# Editing a nanobody against a RelE/StbE family toxin

The target is a bacterial mRNA interferase toxin of the RelE/StbE family, from a type II toxin-antitoxin system.

Target sequence: MYTLSWSNGFRRGFKKATRKDPVLQEKIFSALEKLSREPFDPSLKAHKLHGKLIGLWACQVEYDCRIVFTFDKDPDSGKDLIVLVDIGKHDEVY

Starting nanobody, numbered sequentially along the chain: EVQLVESGGGLVQPGGSLRLSCAASGFNLQFFPMSWVRQAPGKGLEWIGRIDYFGFTSYNPSLKSLVTISRDNSKNTLYLQMNSLRAEDTATYYCARENRFTAAFDYWGQGTTVTVSS

A model of the two together, with the target as the first chain:
């Protein structure tokens, strides 16, 4: 199980995406729970990104909503982390 | 099944410090706002503070300098650090999960009792 770390960019994107949209908010949390347990669960459609985003991953929340993330370790505890980098529509995060 | 179990209560001398724990099961604590609430004998509930799913904390202004809320997501555990304890801090301490939809507290622990006495 991974601990999730919220970047400033992800937090801003989350607030923007979920403003007045509690249904999307719950779908995002469902995806985040799955990501923390099984990042390669087929329903997430996790895949590596290329070009300027090399080293990052994306997974799907719903049709037009994606989470951009990467894997890391906490330098102090050595715990496995997923760093949440950004969230939003496909053309806003690629 | 959602459960919250507080521990770490007991007898402590005035001026002492104590850390309470709240072990969560049946849900991932890191995805819910969580609060500490206390009830002194014969008194109403007093909200102590909250940590949201971003990890930001906010506190009852009257208690802000005395308490710190933290969590360990790998242990699915919430903490309350209390310092400079006084007799008026004698209470049963509860952790509570906030519903992300309604903002009401939907699950409570059984409480752990702290007694501040010489």

Every structure and every change in binding described here comes from a computer model's assessment of each variant, not from measurement.

## Round 1: What does R to Y at position 100 do in CDR3?

Result: The edit is predicted to weaken binding. In the starting nanobody, R100 forms a salt bridge with target E26 and rests against target F29, both on a helix. Tyrosine could plausibly lie against F29, but it has no positive charge to pair with E26, which may explain the loss. The variant has no reliable modelled pose, and the starting sequence remains the working design.

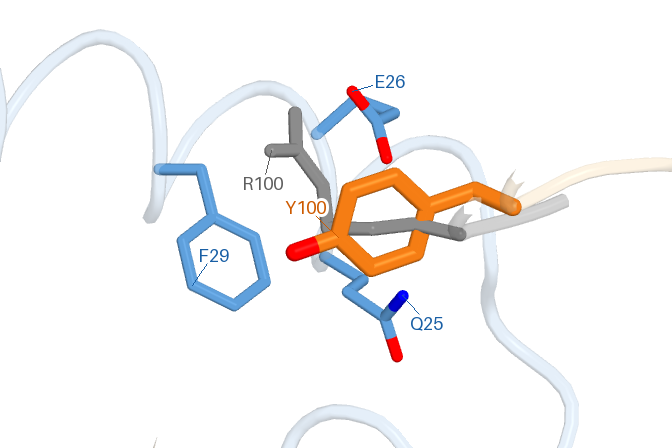
R to Y at position 100, overlaid on the earlier pose, with the old side chain in gray, the new one in orange and target Q25, E26 and F29 in blue. The close-ups each come from a single predicted structure, whose polar contacts are dashed; the discussion ignores those that don't recur across predictions.

## Round 2: What about F to W at position 54 with R to K at position 100?

Result: This variant is predicted to bind more weakly, and neither edit is kept. F54, in the nanobody's CDR2, sits among target W6, R11, F14 and K15, where tryptophan may be too bulky. Lysine preserves the charge at position 100 but is shorter than arginine and may reach target E26 less well. With two edits and an uncertain pose, the blame cannot be assigned.

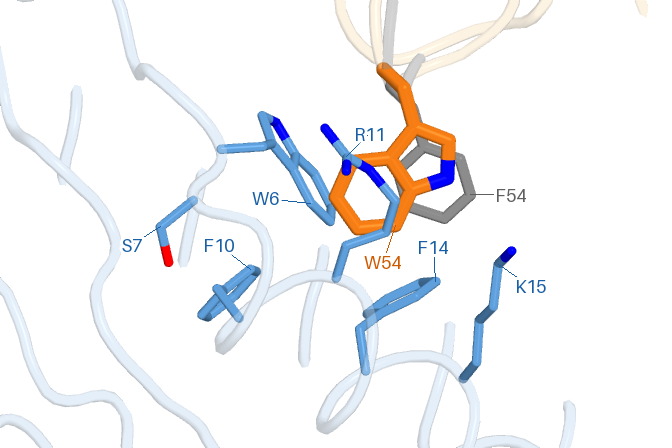
F to W at position 54, overlaid on the earlier pose near target W6, R11, F14 and K15.

## Round 3: How does Q to W at position 30 fare in CDR1?

Result: Predicted binding is reduced, so the working design keeps Q30. This glutamine donates a hydrogen bond to the backbone of target L4, in a strand. A slim, flexible amide suits an exposed stretch of backbone, and a large indole ring probably cannot take its place, although the model offers no dependable placement to check.

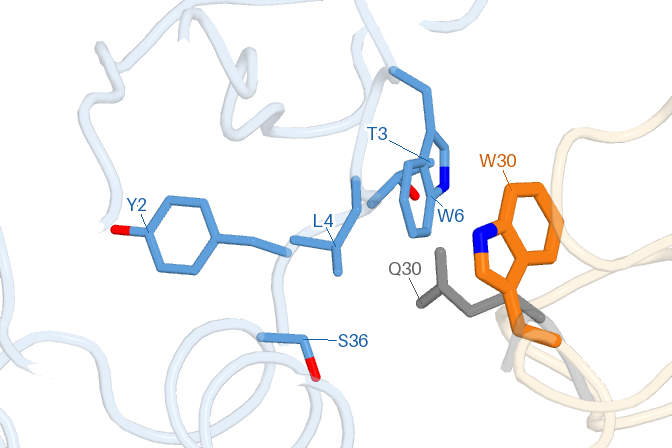
Q to W at position 30, with target Y2, T3, L4, W6 and S36.

## Round 4: What follows from F to L at position 101?

Result: The edit is predicted to strengthen binding, and L101 enters the working design. Both side chains at this CDR3 position lie against target P22 and E26, so the contacts alone do not explain the gain. One possibility is that the smaller, more flexible leucine settles more comfortably on the helix surface.

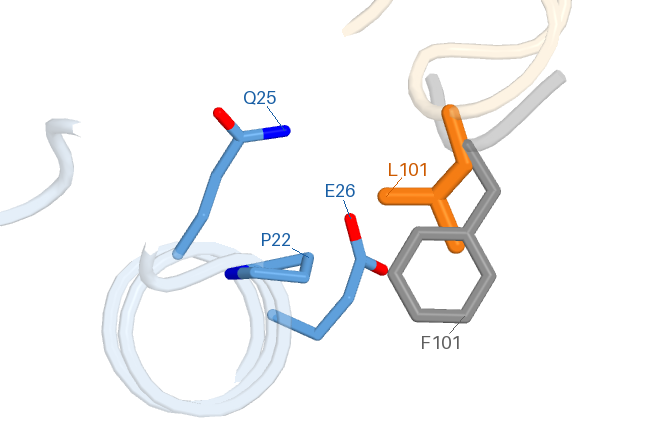
F to L at position 101, with target P22, Q25 and E26.

## Round 5: How does the complex respond to F to R at position 31?

Result: The change is predicted to destabilize the complex severely and is dropped. F31, in the nanobody's CDR1, touches target L4, F29, L32 and E33, a mostly hydrophobic patch. Arginine might seem a partner for E33, but putting a charge among the other three probably costs more than that pairing could repay. No trustworthy pose emerges.

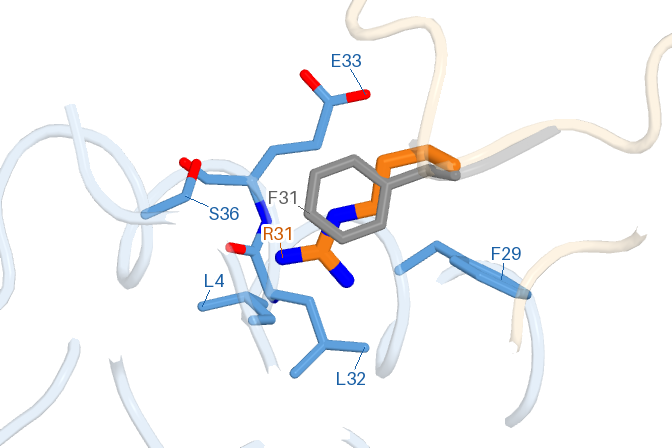
F to R at position 31, overlaid on the earlier pose near target L4, F29, L32 and E33.

## Round 6: What is the effect of F to Y at position 32?

Result: The edit is predicted to be neutral, and the working design retains F32. This CDR1 residue only grazes target E33, and tyrosine does the same. The position seems too peripheral for an added hydroxyl to matter.

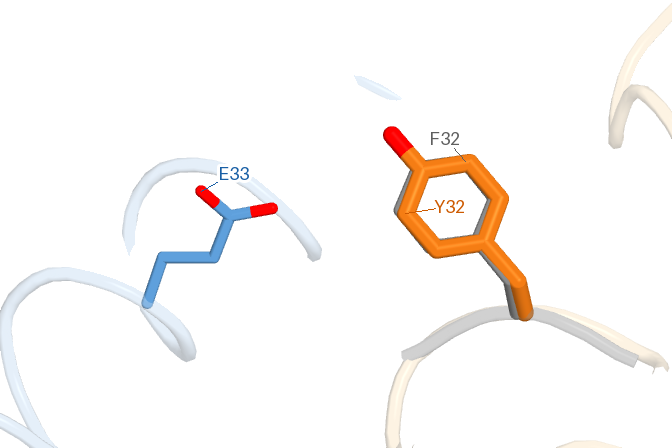
F to Y at position 32, beside target E33.

## Round 7: What happens with Q to I at position 30 and F to N at position 54?

Result: Predicted binding is sharply reduced, and both edits are discarded. In the working design, Q30 hydrogen-bonds to the backbone of target Y2 and L4, which an isoleucine side chain cannot do. Asparagine at position 54 offers a small polar group where a ring lay against target W6, R11, F14 and K15. Either loss could matter, and the model cannot place the variant with confidence.

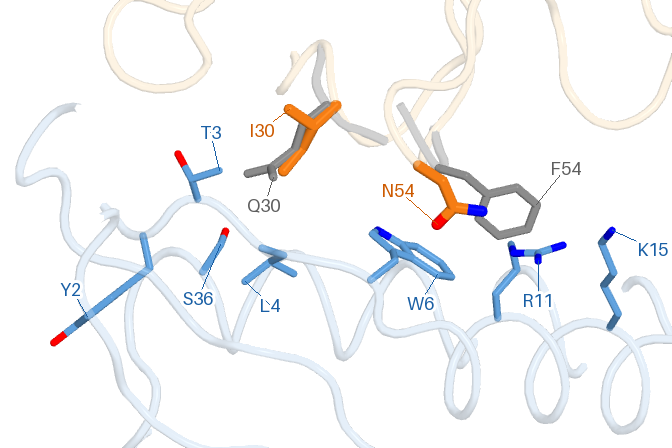
Q to I at position 30 and F to N at position 54, overlaid on the earlier pose near target Y2, L4, W6, R11 and K15.

## Round 8: What does F to L at position 31 do?

Result: The variant is predicted to bind much more tightly and becomes the working design. L31 keeps the contacts with target F29, L32 and E33 but gives up target L4. Its neighbours also adjust: nanobody Q30 now leans on L4, and nanobody N28 gains a hydrogen bond to target S36. A smaller residue that is still hydrophobic may let CDR1 as a whole seat better.

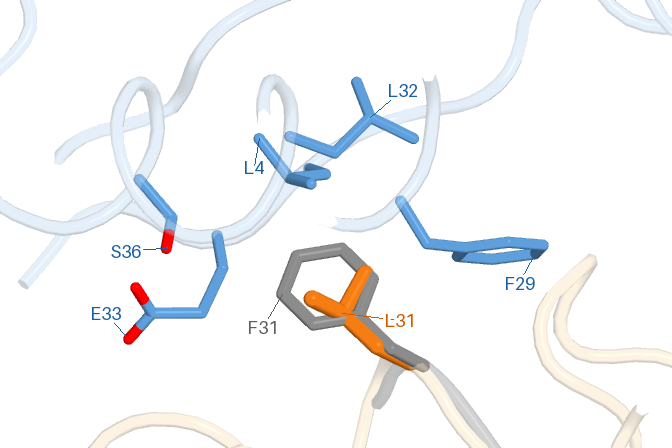
F to L at position 31, with target L4, F29, L32, E33 and S36.

## Round 9: How does Y to H at position 53 fare in CDR2?

Result: The edit is predicted to be strongly deleterious, so Y53 stays. The tyrosine nestles against target W6, F14 and F29 and makes a backbone hydrogen bond with W6. Histidine still meets W6 and F29 but loses both F14 and the hydrogen bond. Its smaller, more polar ring appears to fill this aromatic cluster poorly.

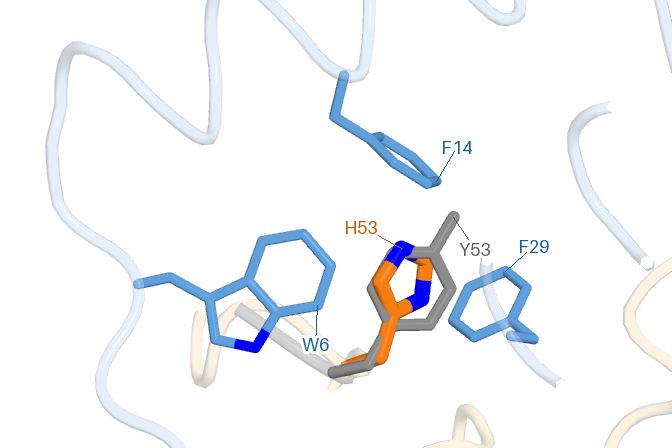
Y to H at position 53, with target W6, F14 and F29.

## Round 10: What about Y to K at position 53?

Result: Lysine is predicted to weaken binding greatly and is not adopted. It puts a flexible, charged chain where a flat ring met target W6, F14 and F29. Lysine can interact favorably with aromatic faces, but here that apparently does not replace ring packing. Its own contacts are unknown because the pose is unreliable.

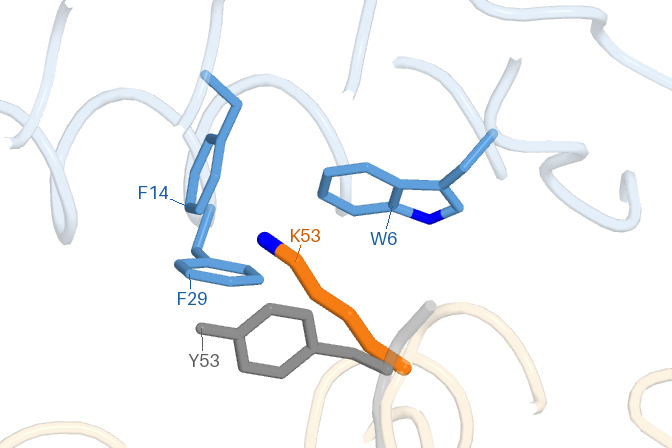
Y to K at position 53, overlaid on the earlier pose near target W6, F14 and F29.

## Round 11: What follows from L to K at position 31?

Result: Predicted binding falls steeply, and the working design keeps L31. Leucine lies against target F29, L32 and E33, whereas the lysine variant finds no convincing placement. Together with the arginine in round 5, this suggests that the patch disfavors a positive charge despite the nearby glutamate.

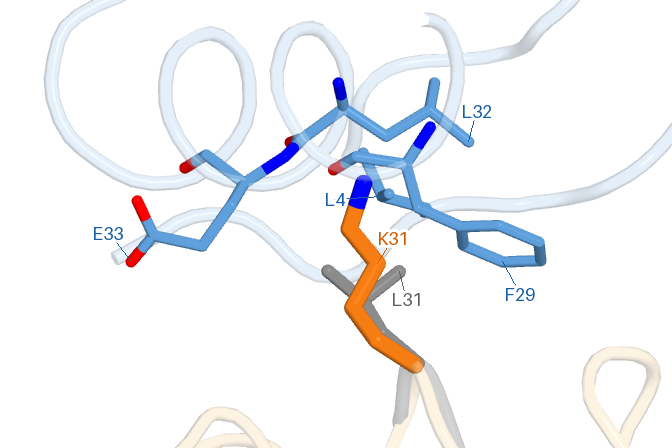
L to K at position 31, overlaid on the earlier pose near target L4, F29, L32 and E33.

## Round 12: How does the complex respond to Y to D at position 53?

Result: The edit is predicted to destabilize the complex greatly and is set aside. Aspartate is short, charged and costly to remove from water, so it probably cannot stand in for tyrosine among target W6, F14 and F29. The pose is uncertain, but all three replacements point to a need for a large aromatic ring.

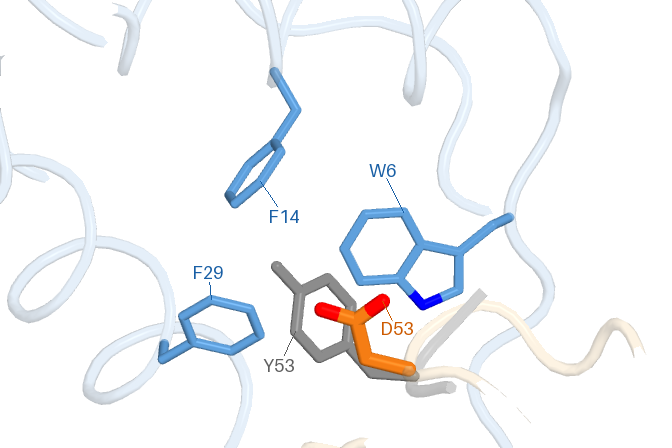
Y to D at position 53, with target W6, F14 and F29.

## Round 13: What happens with F to Q at position 56 and L to V at position 101?

Result: The pair is predicted to be deleterious, leaving the working design as it is. In CDR2, F56 lies against target R11, which glutamine hardly reaches. In CDR3, valine keeps leucine's contact with target E26 but loses target P22.

Elsewhere, nanobody Q30 loses its hydrogen bond to target Y2 and nanobody Y53 its packing against target W6, while nanobody N28 gains a backbone hydrogen bond with target E33. Both edits trim nonpolar surface, so either could be responsible.

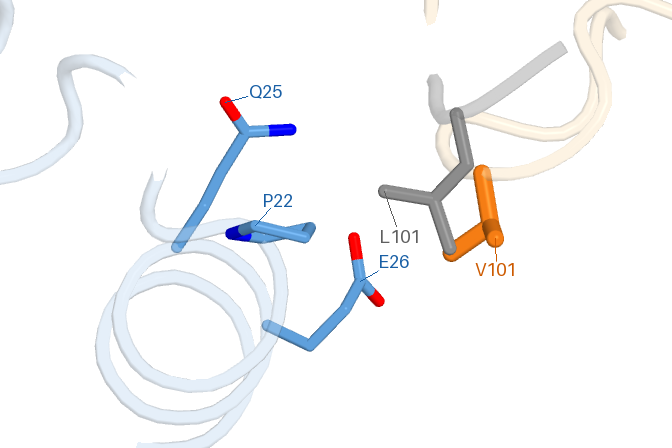
L to V at position 101, with target P22, Q25 and E26.

## Round 14: What do N to F at position 28 and L to Y at position 31 do together?

Result: The variant is predicted to bind far more weakly and is not carried forward. Phenylalanine cannot make the hydrogen bond from nanobody N28 to target S36. Tyrosine returns a bulky ring to the patch of target F29, L32 and E33, where leucine outperformed phenylalanine. Crowding in CDR1 is plausible, but there is no firm pose and the two effects cannot be separated.

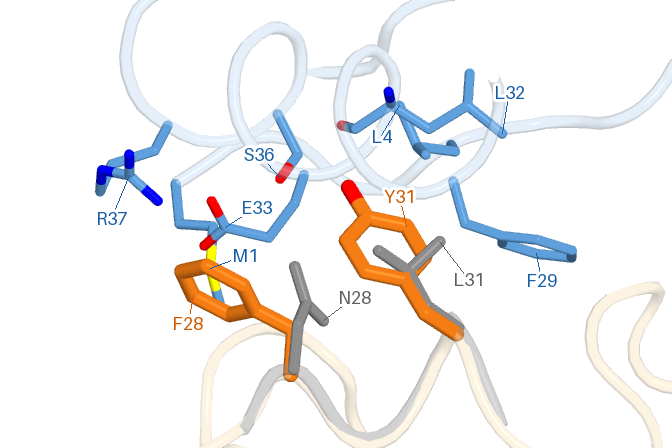
N to F at position 28 and L to Y at position 31, overlaid on the earlier pose near target M1, F29, L32, E33 and S36.

## Round 15: What about F to Y at position 54 with F to H at position 56?

Result: Predicted binding is greatly reduced, so both phenylalanines remain. Tyrosine adds a hydroxyl to the ring that sits among target W6, R11, F14 and K15, and histidine offers target R11 a smaller, more polar face. This part of CDR2 may need nonpolar rings, though the variant cannot be placed reliably and neither edit is tested alone.

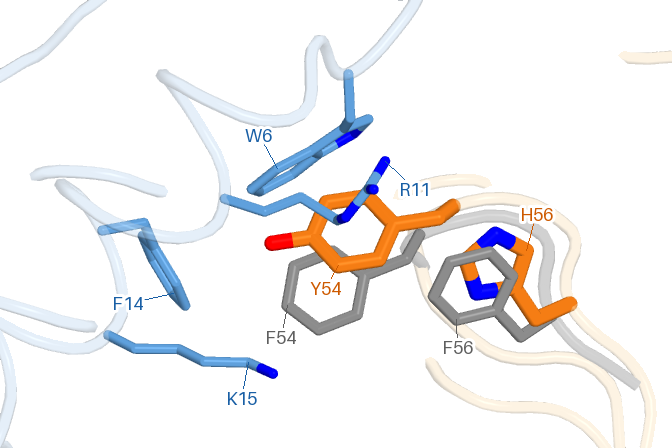
F to Y at position 54 and F to H at position 56, overlaid on the earlier pose near target W6, R11, F14 and K15.

## Round 16: How do F to I at position 54 and R to L at position 100 fare?

Result: Together they are predicted to be highly deleterious, and both are dropped. Isoleucine is hydrophobic but lacks the flat ring that nanobody F54 presents to target W6 and F14. Leucine at position 100 cannot form the salt bridge with target E26. No clear pose emerges, but hydrophobicity alone seems insufficient at one or both sites.

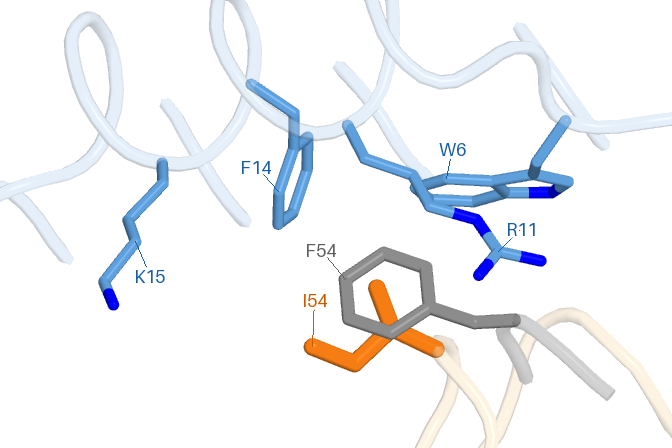
F to I at position 54, with target W6, R11, F14 and K15.

## Round 17: What happens with N to L at position 28 and P to S at position 33?

Result: Predicted binding is improved, and both CDR1 edits join the working design. L28 trades asparagine's hydrogen bond to target S36 for packing against target M1, E33 and R37, presumably along their nonpolar stretches. Nanobody Q30 now hydrogen-bonds to S36 instead.

Nanobody position 33 makes no consistent target contact as either proline or serine. The new packing is the more visible explanation, but removing a proline could also relax the loop, so neither edit can take sole credit.

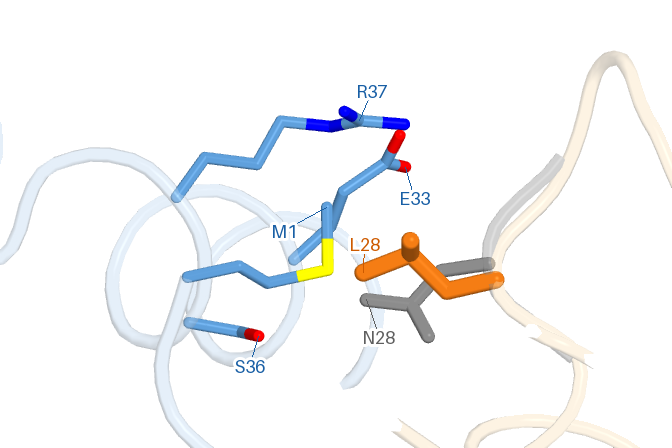
N to L at position 28, with target M1, E33, S36 and R37.

## Round 18: What does R to Y at position 100 do in the current working design?

Result: The edit is predicted to weaken binding severely, and R100 is retained. As in round 1, it removes the arginine that pairs with target E26 and rests on target F29, and the variant has no dependable pose. The gains elsewhere do not appear to make this residue dispensable.

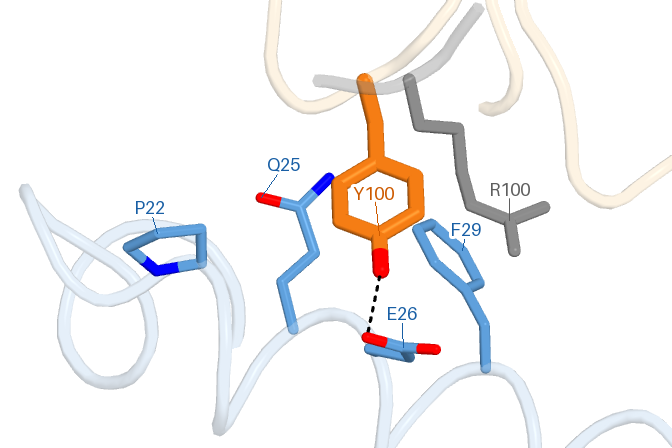
R to Y at position 100, with target P22, Q25, E26 and F29.

## What this target wants from a binder

The best design overall is the working design from round 17, predicted to bind far more tightly than the start and modelled with a confident interface. It carries N to L at position 28, F to L at position 31, P to S at position 33 and F to L at position 101.

Final sequence: EVQLVESGGGLVQPGGSLRLSCAASGFLLQLFSMSWVRQAPGKGLEWIGRIDYFGFTSYNPSLKSLVTISRDNSKNTLYLQMNSLRAEDTATYYCARENRLTAAFDYWGQGTTVTVSS

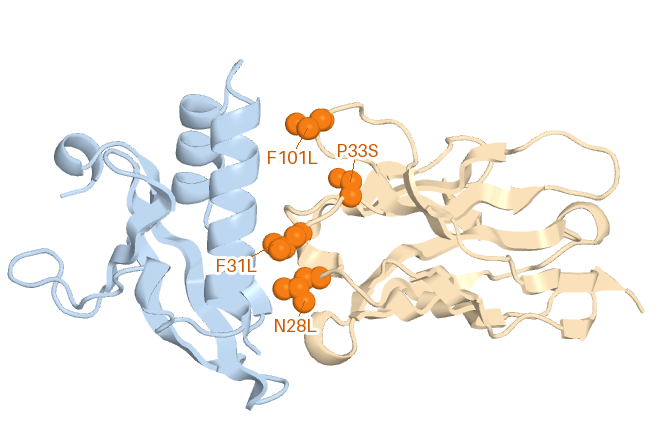
The final complex, with the target in pale blue, the nanobody in pale orange and the side chains that differ from the start as orange spheres.

In CDR2, the predictions favor aromatic rings: Y53 against target W6, F14 and F29, F54 among target W6, R11, F14 and K15, and F56 on target R11. The evidence is firmest for Y53, since positions 54 and 56 change only in paired edits.

Along the target helix that faces CDR1 and CDR3, they favor leucine over phenylalanine at nanobody positions 31 and 101. Leucine also appears to suit position 28, at least alongside serine at position 33.

The favored polar anchors are nanobody Q30, which bonds to the backbone of target Y2 and L4 and to target S36, and nanobody R100, which pairs with target E26. Framework residues D72 and S74 also engage target K79, though no round tests them.

The predictions argue against charged residues at positions 31 and 53, a smaller ring at 53, tryptophan at 30 and giving up the arginine at 100.